Student: The target is a DUF2577 domain-containing protein: MLDIIKKASLGAVGSTNPVAFSYGTVTVAAPLQIQVDQRFILSGAALVLPESVMESKLEWDGREIVLRRGLEKGDRVLMVRMQGGQSYVVLDRLVDPV

The starting minibinder is: NNGAKRISKKEYFAIALEAAKGQSKKELILIVSAMTNRFIYIMNGGDPKYASDPKATRKLIRMLKKKSKGELMAMAELLFKMAQ

Structure prediction before any mutation:
Amino acid sequence: MLDIIKKASLGAVGSTNPVAFSYGTVTVAAPLQIQVDQRFILSGAALVLPESVMESKLEWDGREIVLRRGLEKGDRVLMVRMQGGQSYVVLDRLVDPV
Amino acid sequence: NNGAKRISKKEYFAIALEAAKGQSKKELILIVSAMTNRFIYIMNGGDPKYASDPKATRKLIRMLKKKSKGELMAMAELLFKMAQ
Repeated sequence: MLDIIKKASLGAVGSTNPVAFSYGTVTVAAPLQIQVDQRFILSGAALVLPESVMESKLEWDGREIVLRRGLEKGDRVLMVRMQGGQSYVVLDRLVDPV
Repeated sequence: NNGAKRISKKEYFAIALEAAKGQSKKELILIVSAMTNRFIYIMNGGDPKYASDPKATRKLIRMLKKKSKGELMAMAELLFKMAQ
């Protein structure tokens, strides 16, 4: 009887850790660290980045032209927590209020 | 990127869309408003005067509350495509 209740509870917990949106703040740019909530910091392989949040450069006439800056300390980001909660995808950089 | 993983544009879109399908209307409003503000900022060349404004954001949210969940989902899908 207790085992059935524990199994149902564990199943409910597992099934309730779905893909979900979250917000983060870049606390360190290199190496990249993003704080989700005030206590939860992500780094390394826990972070999944699309090209749109990475630095993009163009080389022209011996010069380097930055087309898009990478993530910087203080940037706020929209994220997706992947199922299981082990990986977070950075979807986009947010615009701060004026 | 220091060990961070990379994803393709197709993977980005699939992940974002699937995540949005699981959200409530209230959550979709917040996501759509944030991405709309980002899009407007980019469309204006990253001019700081087009950075998000709390008053304009409240007006946008008020407008989005009038939309159905299905309409908000369609808007989110478009914004995810444009973010690529």

Tutor: All structures and binding effects here are computed estimates, which only experiments could confirm.

Student: The first candidate is I15L, in the binder's first helix, where I15 rests against target V80, M82 and V89. Any predicted binding benefit?

Tutor: None. It's a predicted liability, and the binder can no longer be placed reliably on the target. Leucine is just as hydrophobic but branches farther from the backbone, so this patch may be sensitive to shape.

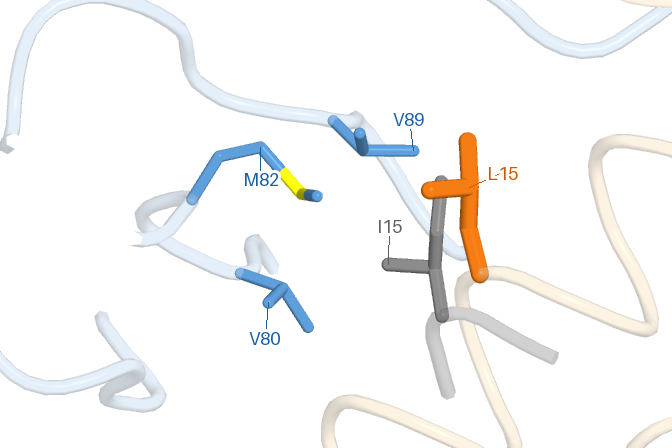
I15L beside target V80, M82 and V89, with the old side chain gray, the new one orange and target residues blue. Throughout, dashed lines are the polar contacts of just the one model drawn; the discussion ignores those that don't recur across predictions.

Student: Binder loop residue R6 touches target M54. Y12, in the first helix, lies against target P50 and L91 and hydrogen-bonds to the L91 backbone. R6P with Y12W: good idea or bad idea?

Tutor: Bad idea; predicted binding drops, and no dependable pose emerges. Proline restricts the loop and tryptophan needs more room, so either could be responsible.

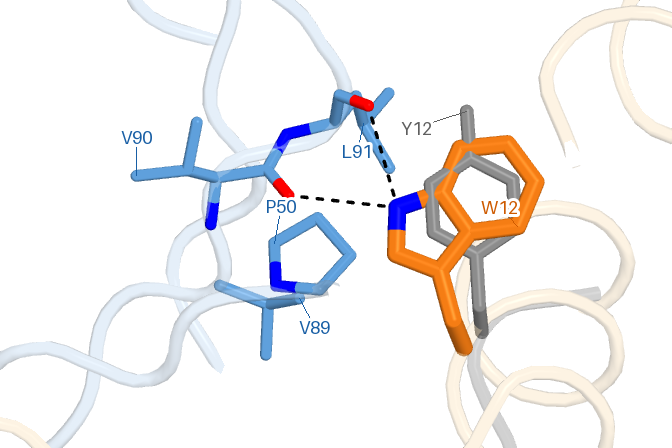
Y12W near target P50, V89, V90 and L91.

Student: Binder G3, in the opening loop, grazes target G44 and A45, while A83, in the last helix, grazes target S52 and D92. Is binding predicted to be better with G3S and A83T?

Tutor: No, it's predicted to be worse, with an uncertain pose. Such faint contacts don't explain the loss, though the loop might need glycine's flexibility.

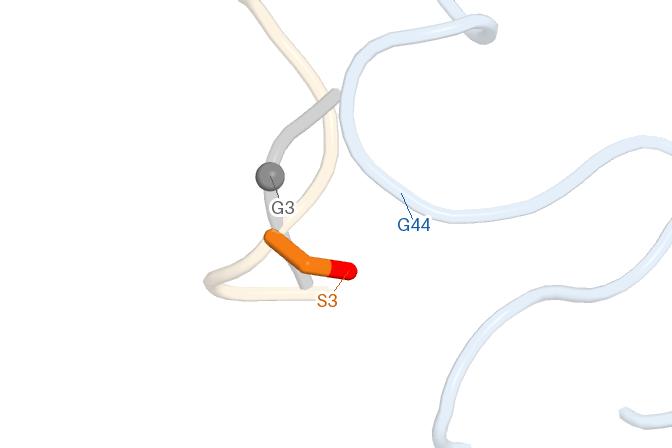
G3S beside target G44.

Student: What would you expect from R6H with Y12N? That changes the binder's contacts with target M54, P50 and L91 again.

Tutor: They are expected to weaken binding, and the placement is unreliable. Small, polar asparagine would cover P50 and L91 poorly, but histidine may share the blame.

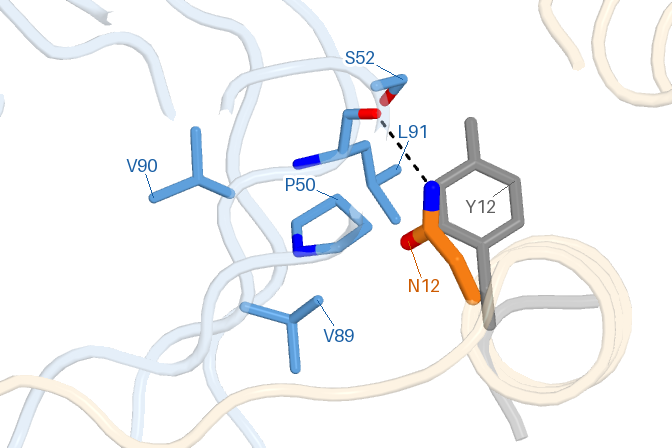
Y12N near target P50, S52, V89, V90 and L91.

Student: Binder S52, in a loop, makes backbone hydrogen bonds with target D96 and V98. Would S52M be worth keeping together with G3W, at the glycine skimming target G44 and A45?

Tutor: No, predicted binding declines, and there is no trustworthy pose to inspect. Both put bulk where small residues sat, which could disturb either loop.

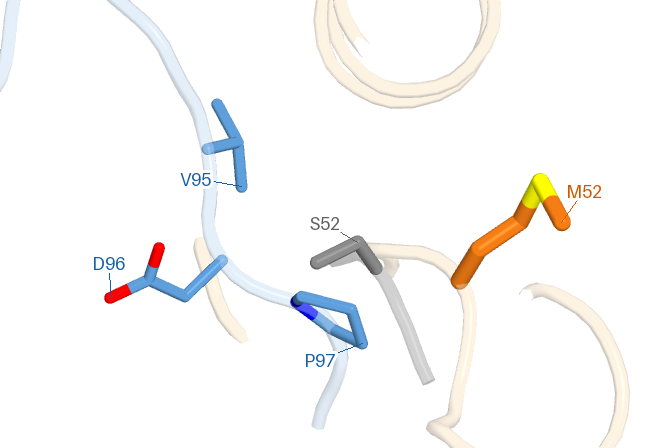
S52M near target V95, D96 and P97.

Student: Is a candidate with N2W and Y12L predicted to give tighter binding, and so worth synthesizing? Binder N2 touches target P31 from the opening loop, and Y12 covers target P50 and L91.

Tutor: No, it is predicted to bind worse, and its position is unresolved. Leucine lacks tyrosine's flat ring and hydroxyl, although the large tryptophan could also matter.

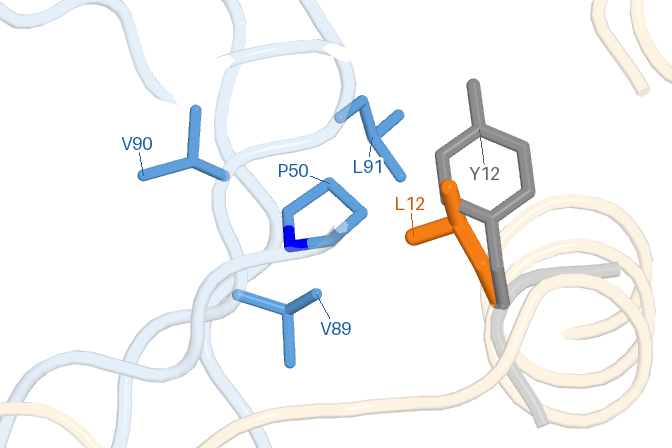
Y12L near target P50, V89, V90 and L91.

Student: Binder A4 nestles against target L47 and L49, and L30, in the second helix, just brushes target Y23. Any predicted benefit from A4K with L30F?

Tutor: None. The pair is a liability in the prediction, which settles on no clear pose. A charge beside leucines is a plausible cost, but I can't separate it from the added ring.

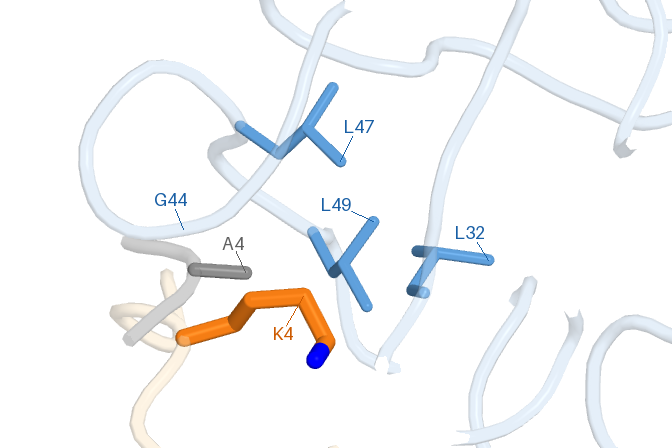
A4K near target L32, G44, L47 and L49.

Student: What about S52N alone, at the binder serine whose backbone bonds to target D96 and V98? Good idea or bad?

Tutor: Good idea; predicted affinity rises. N52 leans on target V95, and those backbone hydrogen bonds are gone. Asparagine may favor a loop shape that fits better, but the contacts alone don't explain the gain. S52N is carried forward in the best design so far.

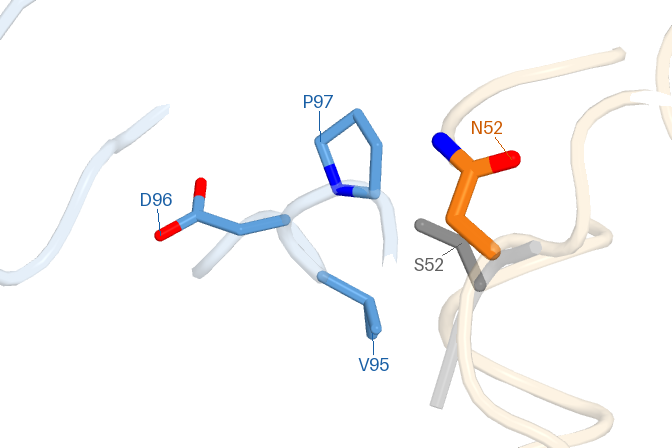
S52N near target V95, D96 and P97.

Student: Is that design predicted to bind better with Y12L and N52L? They replace the binder's ring on target P50 and L91 and its new contact with target V95.

Tutor: No, it's predicted to be far worse, and it loses any reliable placement. This removes the helpful asparagine along with the ring, so both substitutions are suspects.

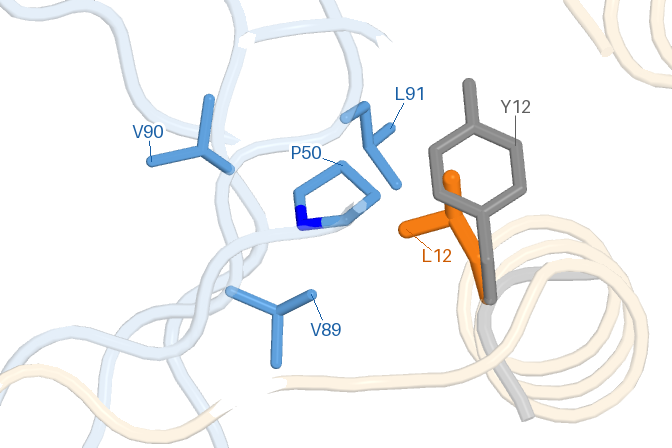
Y12L beside target P50, V89, V90 and L91.

Student: Binder R38, in the second helix, touches target D92, R93 and V95. It forms a salt bridge with D92 but sits near R93's like charge. What do you expect from R38Q plus Y12W, over target P50 and L91?

Tutor: I'd expect weaker binding. W12 keeps those contacts and hydrogen-bonds to the backbones of target V90 and L91. Q38 touches target R93 and L94 and bonds to the V95 backbone. The new bonds may not repay the lost salt bridge, or tryptophan may fit awkwardly.

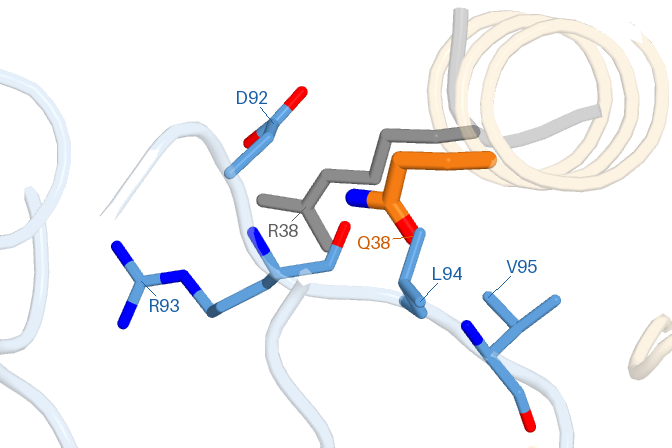
R38Q near target D92, R93, L94 and V95.

Student: Binder A19, in the first helix, sits against target F21 and V80, while loop residue A51 lightly touches target V95, D96 and V98. Would A19E with A51I be worth keeping?

Tutor: No, predicted binding declines sharply, leaving the pose in doubt. Pressing a carboxylate against hydrophobic side chains is likely costly, though isoleucine could also crowd its loop.

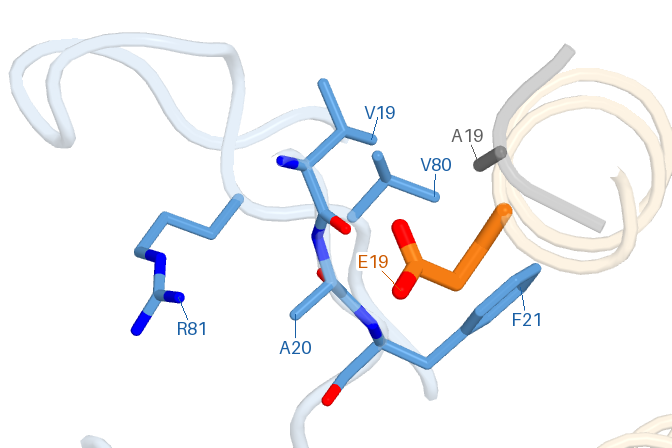
A19E, overlaid on the earlier design's pose, near target V19, A20, F21, V80 and R81.

Student: Is Q23R with R38F worth synthesizing? Binder loop residue Q23 touches target F21, and R38 has that salt bridge to target D92, next to R93.

Tutor: Yes, likely worth it: the predicted gain is large. The binder shifts, with R23 still on target F21 and F38 now against target P50 and S52. Binder I7 adds contacts with target L49 and V89, and I15 with target V19. Meanwhile binder A19, M35 and Y41 leave target F21, L78 and V95, respectively.

Phenylalanine may help by covering proline and removing the repulsion from R93, and arginine can lie favorably against an aromatic ring. Neither is tested alone, and both join S52N in the best design so far.

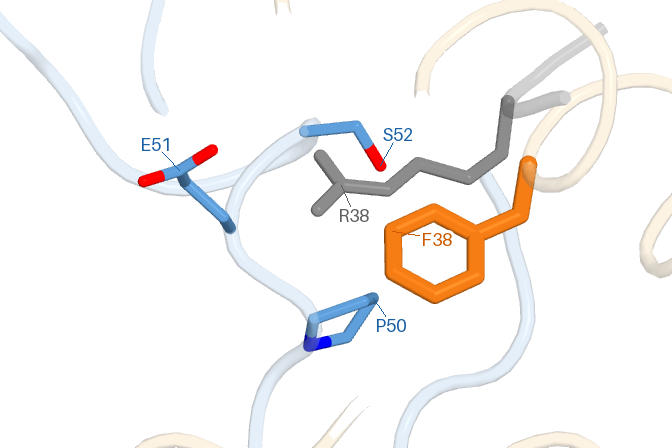
R38F near target P50, E51 and S52, with the old binder overlaid on the new pose.

Student: In that design, binder A4 meets target L47 and L49, and E18, in the first helix, meets target V19. Any predicted benefit from A4V with E18A?

Tutor: No benefit, no harm in the prediction, so neither is kept. V4 touches target L32, G44 and L47, while A18 hardly reaches V19. Small gains and losses may cancel, or both may matter little.

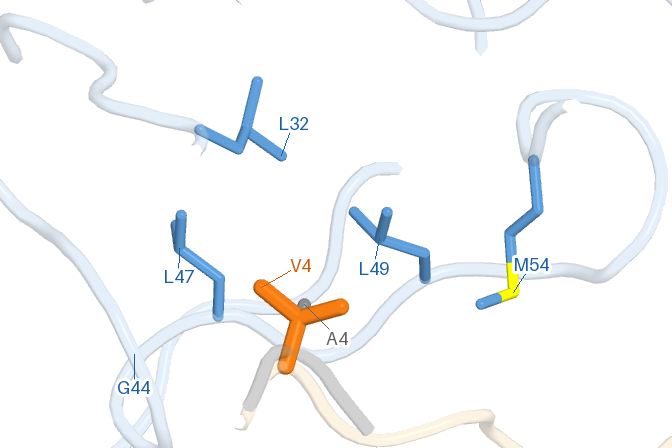
A4V near target L32, G44, L47, L49 and M54.

Student: Y12M alone replaces the binder tyrosine that covers target P50 and L91 and bonds to the L91 backbone. Good idea or bad?

Tutor: Bad idea; predicted binding drops steeply. M12 still reaches both residues but makes no hydrogen bond. Either the ring or the bond seems important, and this candidate removes both.

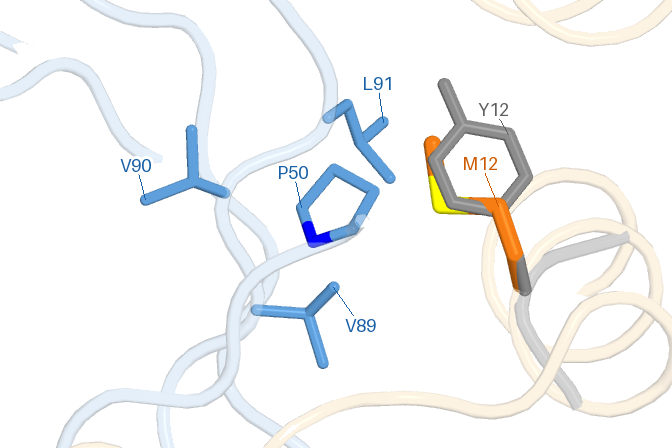
Y12M near target P50, V89, V90 and L91.

Student: Does the binder do better with Y12F, at that same contact with target P50 and L91?

Tutor: No, predicted binding is about the same, so tyrosine stays. F12 keeps both contacts without the hydrogen bond. Set beside methionine, this suggests that the flat, rigid ring matters and the hydroxyl adds little.

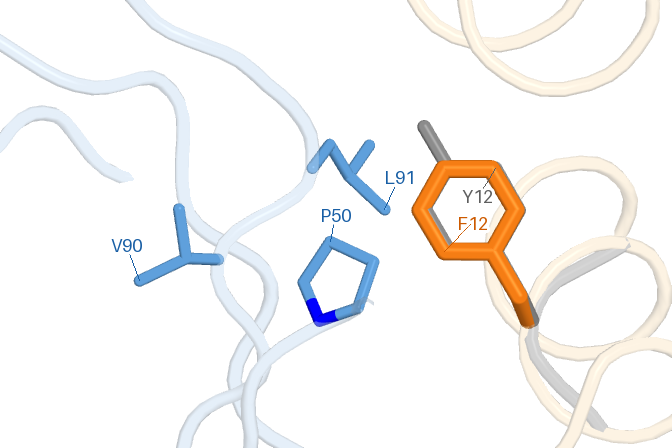
Y12F near target P50, V90 and L91.

Student: What would you expect from A4H with T57L? Binder A4 lies by target L47 and L49, and T57, in the third helix, touches target V95.

Tutor: They are predicted to weaken binding. H4 keeps those neighbors and adds target L32 and M54, and L57 stays on V95. However, binder L30 loses target L94, and N52 loses target R93, its partner since the shift. A polar ring may suit the leucines poorly, or L57 may displace its surroundings.

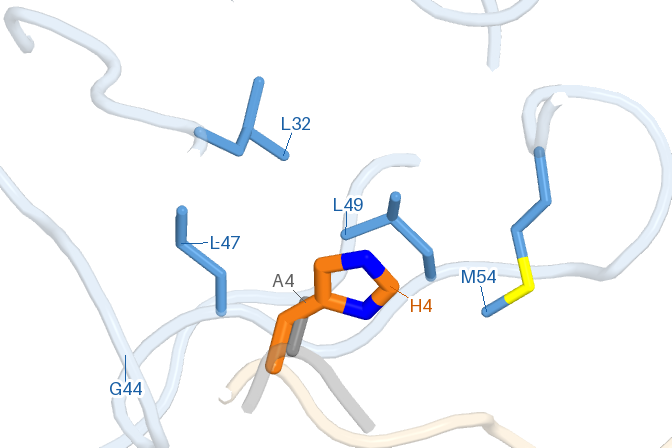
A4H near target L32, G44, L47, L49 and M54.

Student: Would E18Q, at the binder glutamate touching target V19, be worth keeping?

Tutor: Not especially; predicted binding barely changes, and glutamate stays. Q18 touches V19 too, so the charge appears unimportant here.

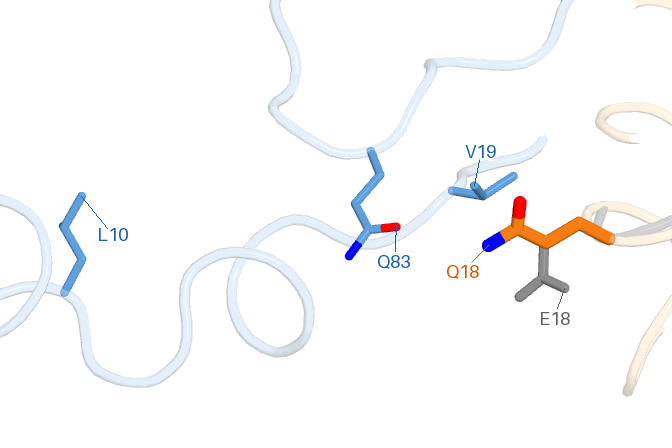
E18Q near target L10, V19 and Q83.

Student: Is A4I with E27M worth synthesizing? Binder A4 contacts target L47 and L49, and E27, in the second helix, contacts target F21.

Tutor: Probably not; predicted binding looks unchanged, and neither is adopted. I4 adds target L32 and G44, and M27 stays on F21. Binder A19 regains F21, but I15 loses target V19 and V89. The extra hydrophobic bulk seems to trade some contacts for others.

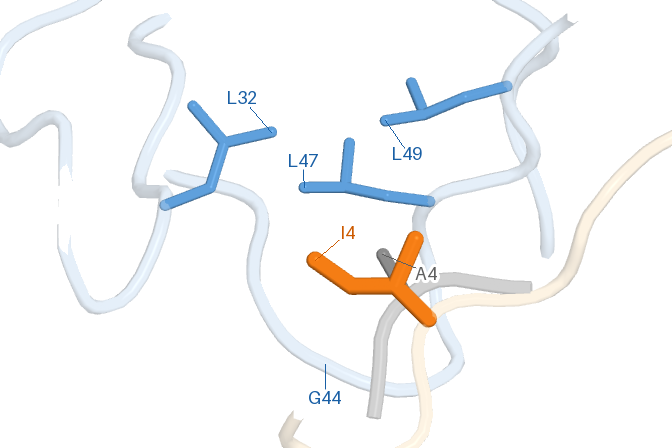
A4I near target L32, G44, L47 and L49.

Student: Binder A34, in the second helix, sits against target L91 and D92. Any predicted benefit from A34K?

Tutor: None. It's a severe predicted liability. K34 keeps those contacts and hydrogen-bonds to the target R93 backbone, but forms no salt bridge with D92. Binder N37 loses its hydrogen bond to D92, and binder R58 loses contact with target V95. Lysine is probably too long for such a close approach.

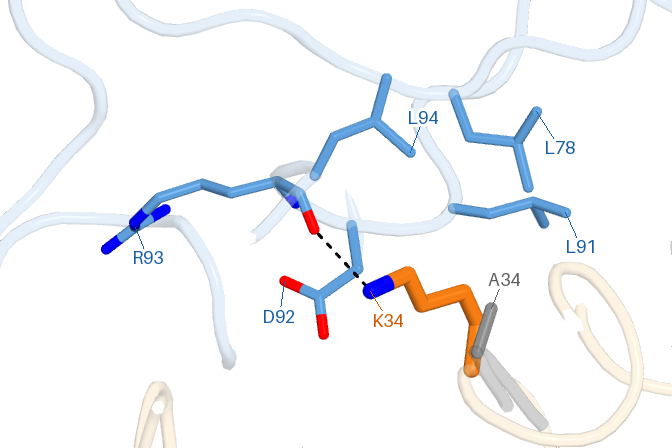
A34K near target L78, L91, D92, R93 and L94.

Student: Which design is best overall?

Tutor: The one with Q23R, R38F and S52N. It has a confidently modelled interface and is predicted to bind far better than the start: NNGAKRISKKEYFAIALEAAKGRSKKELILIVSAMTNFFIYIMNGGDPKYANDPKATRKLIRMLKKKSKGELMAMAELLFKMAQ

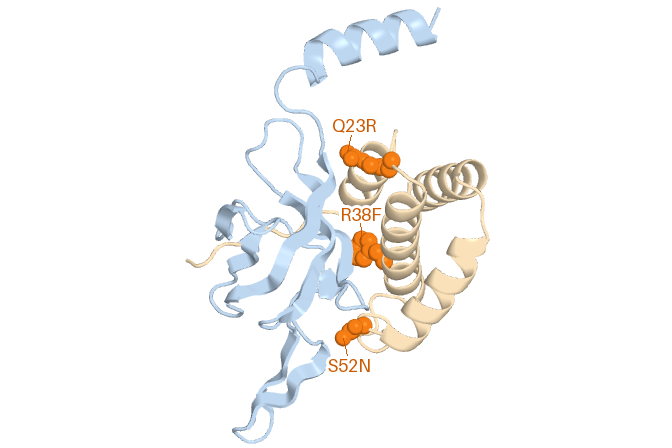
The final complex, with the target pale blue, the binder pale orange and side chains that differ from the start as orange spheres.

Student: So what does this target want from a binder?

Tutor: The predictions favor close hydrophobic packing with well-matched shapes. Binder position 12 wants tyrosine or phenylalanine over target P50 and L91, and position 15 prefers isoleucine to leucine against target V80, M82 and V89. Position 34 does best kept small beside target L91 and D92. The favored design also has phenylalanine at 38 on target P50 and S52, paired with arginine at 23 on target F21, and asparagine at 52.

Other modelled contacts are not tested on their own. The backbones of binder K5 and I7 bond to target L47 and L49, binder N37 bonds to target D92, binder Y41 bonds to target E51 and R68, and binder R6 and R58 form salt bridges with target E51 and D96, respectively. Binder positions 4, 18 and 27 tolerate some change without a predicted gain.

The predictions argue against losing the ring at 12 or putting lysine at 34. Less certainly, since those substitutions come in pairs, they also disfavor a charge at 19, lysine or histidine at 4, and large hydrophobic residues at 52.